The target is thiosulfate sulfurtransferase/rhodanese-like domain-containing protein 3 from Comatulida, possibly just one domain of it: MTTCEKEQQNSGIIRYDELRKLVNEDRVHLIDVRSNEEVKNSGKIGKATVIPVATINDALQLPEKEFTHRYGITKPSFDDDRLVFSCTAGVRCKTAWETARELGFTKSRYYEGSWREWAAKENLN

The starting design is a 90-residue minibinder: MSYEELRELAREAMKAVKEMKDAGKSMDEMVEALRQIMRAKGLKVKLTDLKNLYFHIMELMNAGKSEEEMLEPVVQHLARRIERARRASQ

This is the structural model for those sequences.
Amino acid sequence: MTTCEKEQQNSGIIRYDELRKLVNEDRVHLIDVRSNEEVKNSGKIGKATVIPVATINDALQLPEKEFTHRYGITKPSFDDDRLVFSCTAGVRCKTAWETARELGFTKSRYYEGSWREWAAKENLN
Amino acid sequence: MSYEELRELAREAMKAVKEMKDAGKSMDEMVEALRQIMRAKGLKVKLTDLKNLYFHIMELMNAGKSEEEMLEPVVQHLARRIERARRASQ
Repeated sequence: MTTCEKEQQNSGIIRYDELRKLVNEDRVHLIDVRSNEEVKNSGKIGKATVIPVATINDALQLPEKEFTHRYGITKPSFDDDRLVFSCTAGVRCKTAWETARELGFTKSRYYEGSWREWAAKENLN
Repeated sequence: MSYEELRELAREAMKAVKEMKDAGKSMDEMVEALRQIMRAKGLKVKLTDLKNLYFHIMELMNAGKSEEEMLEPVVQHLARRIERARRASQ
């Protein structure tokens, strides 16, 4: 296993410009891993579904029907390349993304800039 | 691991995170402390599972939960992670 292969494994970041385009086109499965209270107080990116980071491991292992019942959206498939995690500043969502990859969601990404960057660029706070 | 042993482990994990947070320690330092606590009990836990435990404890603390209120949620978290680790090693 070469150094180049390890560097390619770390390419799970999605940047603001691409994410904004996908949000505007309704072509992203966006999960906000902040607490429900944080999201209630600040707002969220687009149609993000809120699943706190401490819950992600269990949530992604739920049967499809239970996931849909609990979160109101279709559970992402393992090959979903629209699955994106976001948080406040990029730390929690990176952990959520690492968890998801270990569970087999290998095409998922995380938005490193997260709510802090999004709100600033969108003039929401 | 018995329920009482899980409660003791949960209390140790919660105490370590609280004390280290109060002392200004980093997330990485607190996660490593959790690893050492688990190893002292003979448990081998993935880094991502340790981080998820850390975040769960932090969320409860930030929500203002007392130690008494935090205990059962953390016990249940540990039980799920330990059971998953056992299955992965079988």

The site is mostly helical. One stretch of the target supplies Val53, Ala54, Ile56, Asn57 and Asp58, and another runs from Val91 to Glu102. The binder lays helix 3 across both and brings helix 4 up to Asn57 and Asp58. All structures and changes in binding here are computed, and none has been confirmed by measurement. Each candidate carries one or two swaps made in the template, the best design so far.

## Candidate 1: position 49

D49L is predicted to yield a looser binder. The binder's Asp49, on helix 3, only grazes target Asn57, yet with leucine the complex has no reliable pose. A polar partner may suit that amide, but so faint a contact explains little. Asp49 stays.

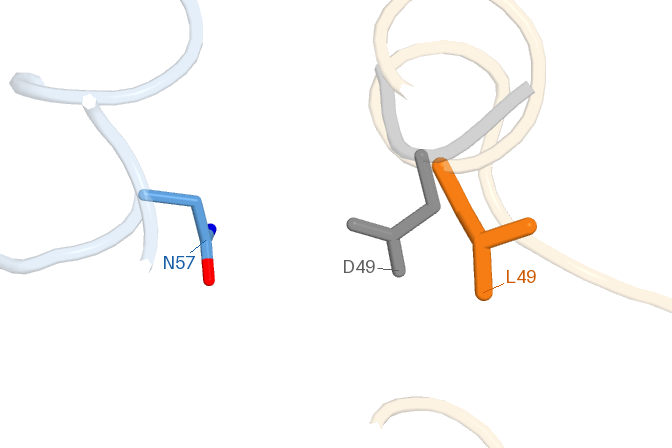
D49L near target Asn57, with the old side chain gray, the new one orange and target residues blue. Each close-up shows one of several predicted models, with close polar atoms joined by dashes; the text follows the consensus of the predictions, so the two can differ.

## Candidate 2: positions 27 and 59

The M27Q, E59P variant is expected to bind much more weakly, and it cannot be placed with confidence. The binder's Met27, on helix 2, rests against target Val91, while Glu59 brushes target Pro52, Val53 and Ala54. Glutamine makes a greasy contact polar and proline can disrupt helix 3, so either could be responsible. Neither is kept.

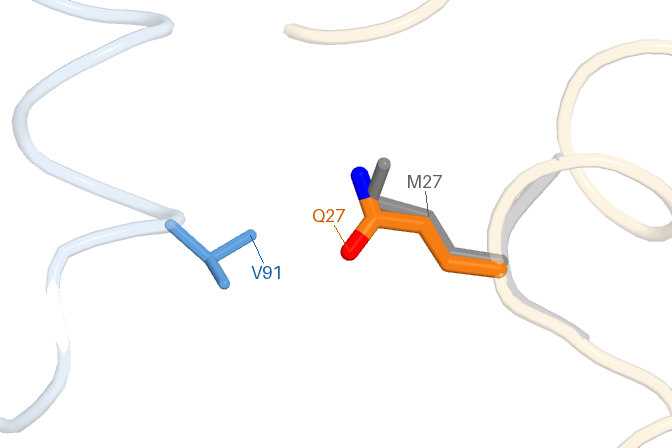
M27Q beside target Val91, with the variant laid onto the earlier pose.

## Candidate 3: positions 55 and 81

F55Y with R81I shifts predicted binding unfavorably and leaves the pose uncertain. In the template, Phe55 on helix 3 sits against target Val53, Arg92 and Thr95, and Arg81 on helix 4 forms a salt bridge with target Asp58. The pair adds a hydroxyl at one contact and removes a charge from the other, and I can't separate the effects. Both are dropped.

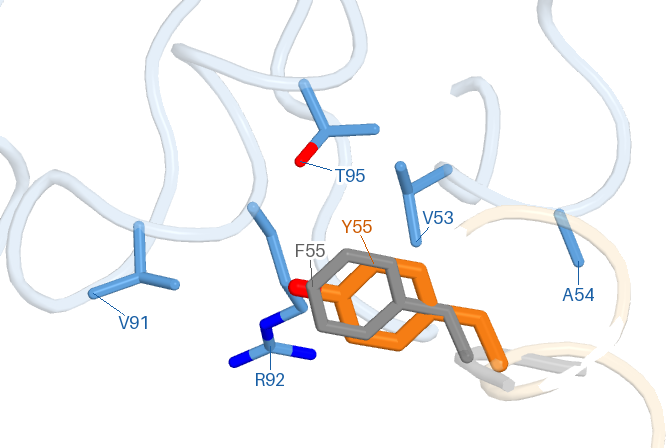
F55Y among target Val53, Ala54, Val91, Arg92 and Thr95.

## Candidate 4: position 84

The R84M variant looks like a better binder in the model. Arg84, on binder helix 4, hydrogen-bonds to target Asn57 and pairs with Asp58, whereas methionine merely grazes target Gln61. Lost contacts don't explain a gain, though with the binder's Arg80 and Arg81 already on Asp58, a third positive charge may be surplus. Met84 enters the template.

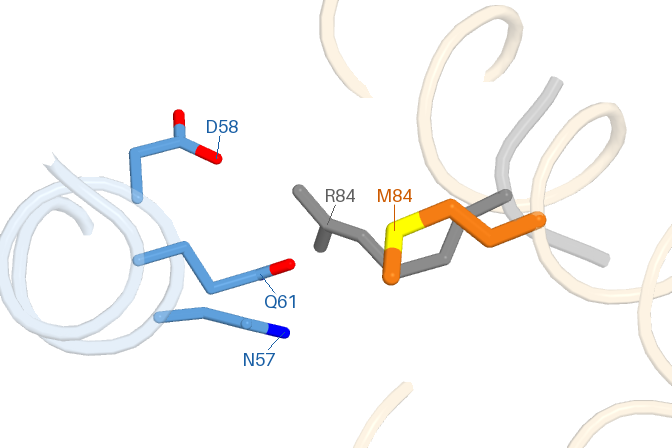
R84M near target Asn57, Asp58 and Gln61.

## Candidate 5: positions 55 and 59

With F55A and E59R, the predicted grip is far looser, and no dependable pose emerges. Alanine removes the ring that covers target Val53, Val91, Arg92 and Thr95, while arginine reverses the charge at a lightly touching position. I suspect the lost ring, but the swaps are confounded, and neither is retained.

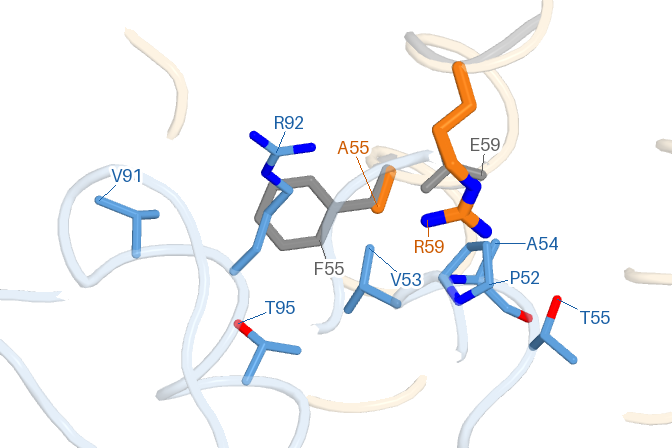
F55A and E59R, laid onto the earlier pose, near target residues including Val53, Ala54, Arg92 and Thr95.

## Candidate 6: position 52

N52L yields a much tighter predicted binder. Asn52, on binder helix 3, makes a hydrogen bond to target Thr99. Leucine gives that up and nestles against target Val53, Ile56 and Thr95. Burying this largely nonpolar patch is probably worth more than the polar link, and Leu52 joins the template.

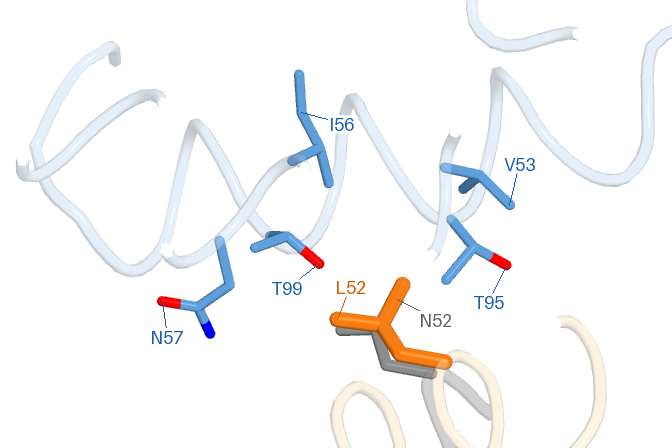
N52L among target Val53, Ile56, Asn57, Thr95 and Thr99.

## Candidate 7: position 81

The R81Y variant is expected to bind more weakly. The binder's Arg81 pairs with target Asp58, and tyrosine finds no lasting contact. With methionine at 84, that leaves only Arg80 for the carboxylate, which may be too little. The template is unchanged.

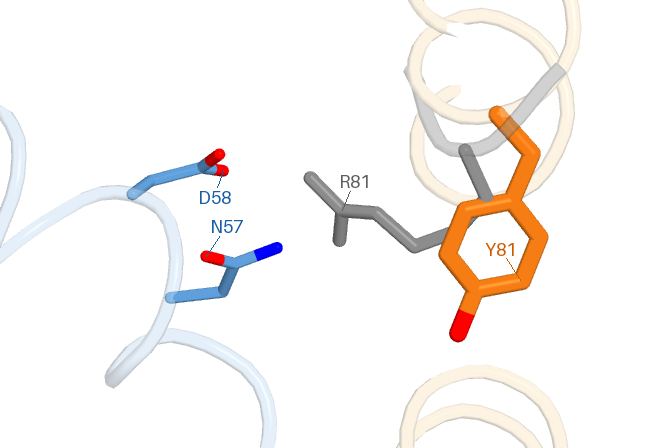
R81Y near target Asn57 and Asp58.

## Candidate 8: position 84

M84R leaves predicted binding about where it was. Met84 skims target Asn57, Asp58 and Gln61, and the restored arginine hydrogen-bonds to Asn57 without bridging to Asp58. A third arginine again seems to add nothing, although methionine's earlier advantage does not recur. Met84 remains.

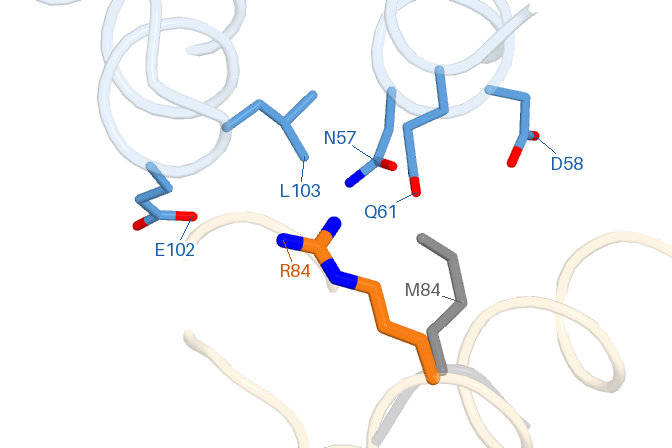
M84R with target residues including Asn57, Asp58 and Gln61.

## Candidate 9: positions 52 and 59

The L52D, E59D variant looks like a far worse binder in the model, with no trustworthy pose. Asp52 would put a charge where leucine covers target Val53, Ile56 and Thr95. Asp59 shortens a side chain that just reaches target Ser35 and Ala54. The buried charge is the likelier cause, though it is not tested alone. Both are discarded.

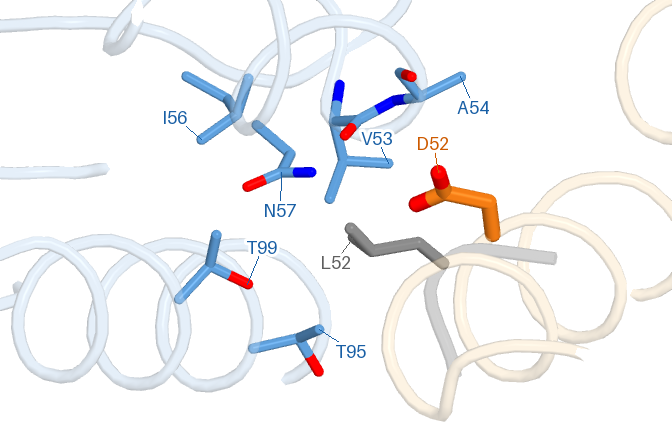
L52D with target residues including Val53, Ile56 and Thr95.

## Candidate 10: position 47

With L47E, the predicted grip is essentially no tighter or looser. Neither side chain at this helix 3 position holds a contact with the target, which probably explains the tolerance. The binder's Arg81 gains a contact with target Asn57, to no evident benefit. Leu47 stays.

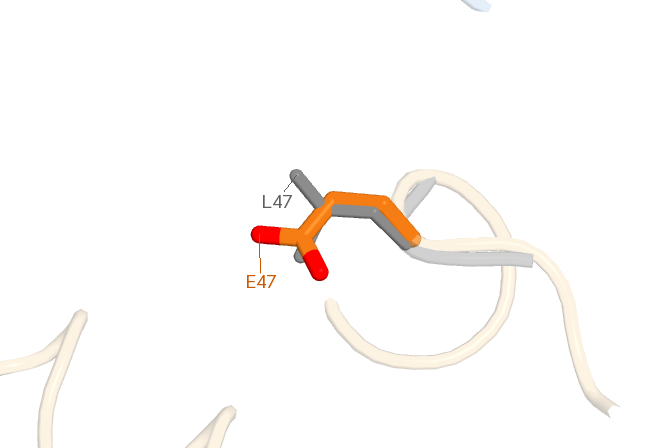
L47E, with no target residue close enough to draw.

## Candidate 11: position 48

T48S is predicted to yield a looser binder. Thr48, on binder helix 3, leans on target Glu98 and Glu102 and hydrogen-bonds to the latter. Serine keeps the bond but loses the packing, so threonine's methyl group appears to matter. Thr48 is retained.

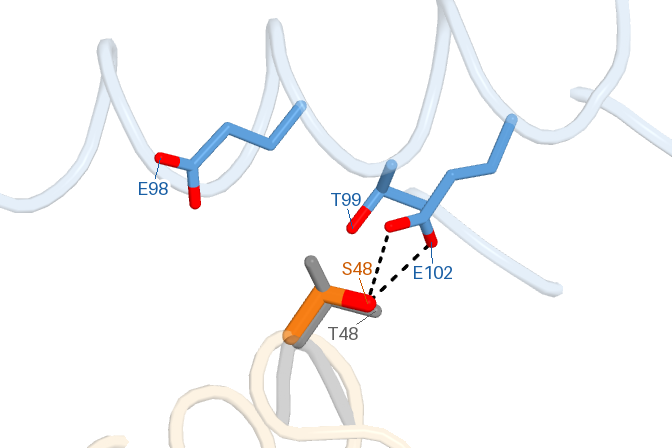
T48S beside target Glu98, Thr99 and Glu102.

## Candidate 12: positions 80 and 81

The R80S, R81L variant is predicted to bind more weakly. Both binder arginines form salt bridges with target Asp58. Ser80 scarcely reaches it and Leu81 makes no stable contact, so the carboxylate loses both partners, a plausible cause. The template stands.

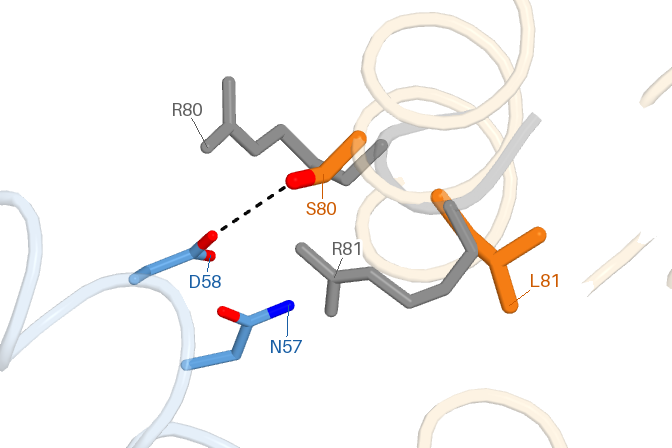
R80S and R81L near target Asn57 and Asp58.

## Candidate 13: positions 48 and 51

T48S with K51R shifts predicted binding sharply for the worse. Ser48 loses its packing as before, while Arg51 keeps lysine's contact with target Thr95 and salt bridge to Glu98. Elsewhere, binder Leu52 gains a contact with target Asn57, but Asp49 loses a hydrogen bond to that residue and Phe55 leaves target Val91. The drop exceeds that of T48S alone, so the bulkier arginine may be nudging helix 3 out of place. Neither swap is kept.

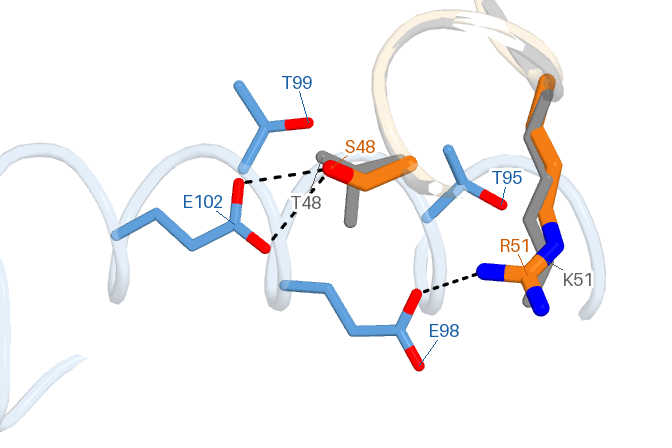
T48S and K51R beside target Thr95, Glu98, Thr99 and Glu102.

## Candidate 14: position 55

The F55Y variant looks like a worse binder in the model. Tyrosine still lies against target Val53, Arg92 and Thr95, and adds a hydrogen bond to Thr95, but loses Val91. The hydroxyl apparently does not repay the lost nonpolar contact. Phe55 stays.

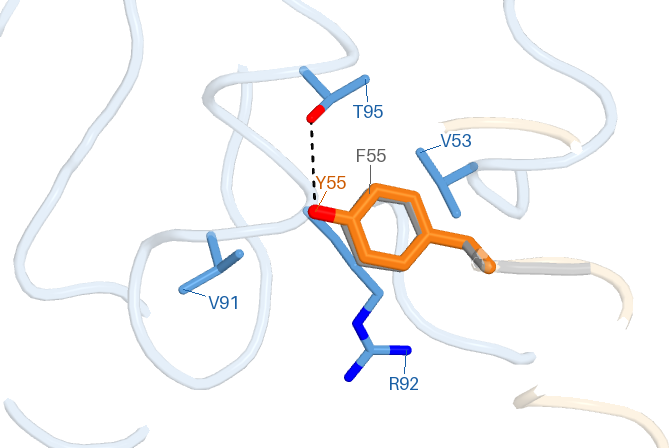
F55Y among target Val53, Val91, Arg92 and Thr95.

## Candidate 15: position 46

With K46P, the predicted grip is looser. Lys46, in a binder loop, forms a salt bridge with target Glu102, and proline makes no persistent contact. The lost charge or a stiffer loop could be the cause, and a new contact between binder Arg81 and target Asn57 does not compensate. Lys46 remains.

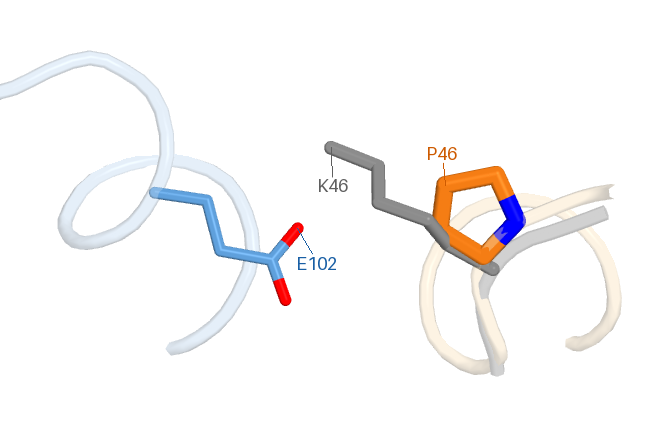
K46P near target Glu102.

## Candidate 16: positions 81 and 84

R81L with M84R yields a tighter predicted binder. Leu81 gives up the salt bridge to target Asp58, and Arg84 takes it over while lying against target Asn57. Binder Glu59 also comes close to target Glu38, a like charge. Since M84R alone was neutral, removing Arg81 may free Arg84 to reach Asp58. Both swaps enter the template.

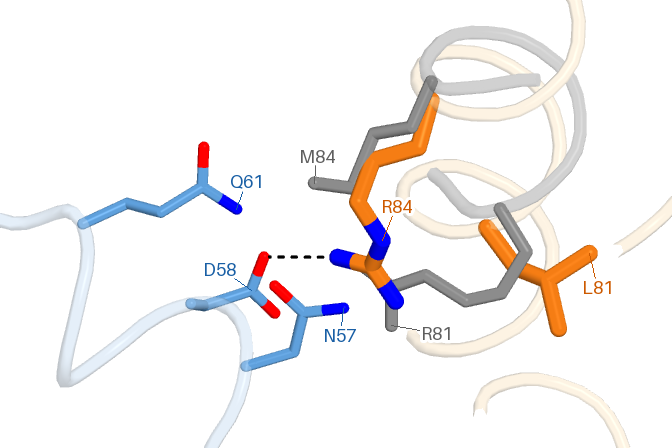
R81L and M84R near target Asn57, Asp58 and Gln61.

## Candidate 17: position 84

The R84M variant is expected to bind more weakly. Methionine only brushes target Asn57 and Gln61, and the salt bridge to Asp58 is gone. This swap helped when the binder had Arg81, but here it leaves Arg80 alone, again suggesting that Asp58 does best with two partners. Arg84 stays.

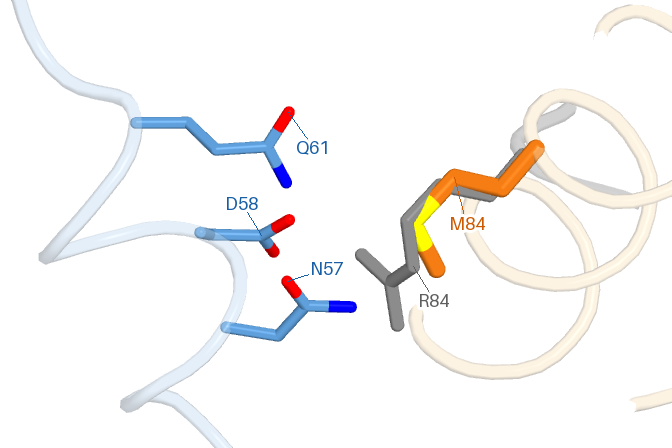
R84M near target Asn57, Asp58 and Gln61.

## Candidate 18: positions 48 and 59

T48Y with E59Y shifts predicted binding very unfavorably. Tyr48 touches target Thr99 and Glu102 but loses the Glu102 hydrogen bond and the Glu98 contact. Tyr59 rests on target Ser35, escaping Glu38 but forfeiting a salt bridge with target Arg92. Either loss could matter, and both swaps are dropped.

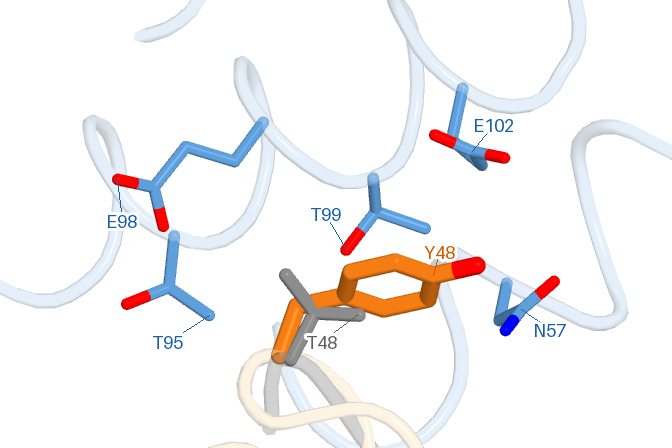
T48Y with target residues including Glu98, Thr99 and Glu102.

## The final design

Candidate 16 is the best overall, carrying N52L and R81L with Arg84 restored: MSYEELRELAREAMKAVKEMKDAGKSMDEMVEALRQIMRAKGLKVKLTDLKLLYFHIMELMNAGKSEEEMLEPVVQHLARLIERARRASQ

Its modelled interface is confident, and it is predicted to bind far better than the starting design.

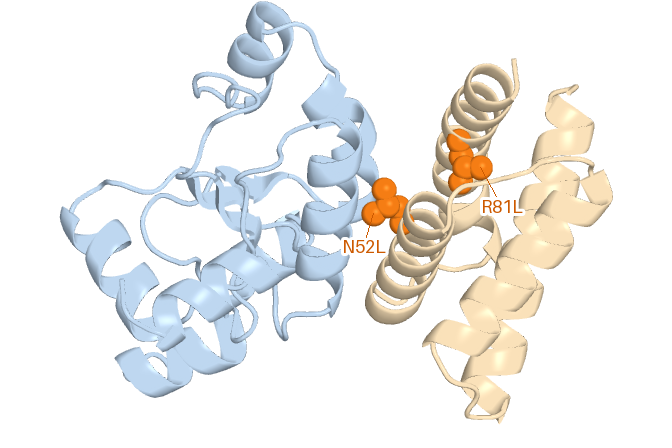
The final complex, target pale blue and binder pale orange, with side chains that differ from the start as orange spheres.

The predictions favor a nonpolar center on the binder: leucine at 52 against target Val53, Ile56 and Thr95, and phenylalanine at 55 against Val53, Val91, Arg92 and Thr95. Binder Met27 adds cover on target Val91, and His56 and His77 on target Ala54.

Around that center they favor polar side chains: Thr48 and Lys46 toward target Glu102, lysine at 51 beside target Thr95, and Asp49 toward target Asn57. Target Asp58 appears to want two arginines, best placed at 80 and 84. Binder Glu59 pairs with target Arg92, but was never changed alone, so its worth is uncertain.

They disfavor polar groups at 52 or 55, trimming Thr48 to serine, proline at 46, and leaving target Asp58 with fewer than two positive partners.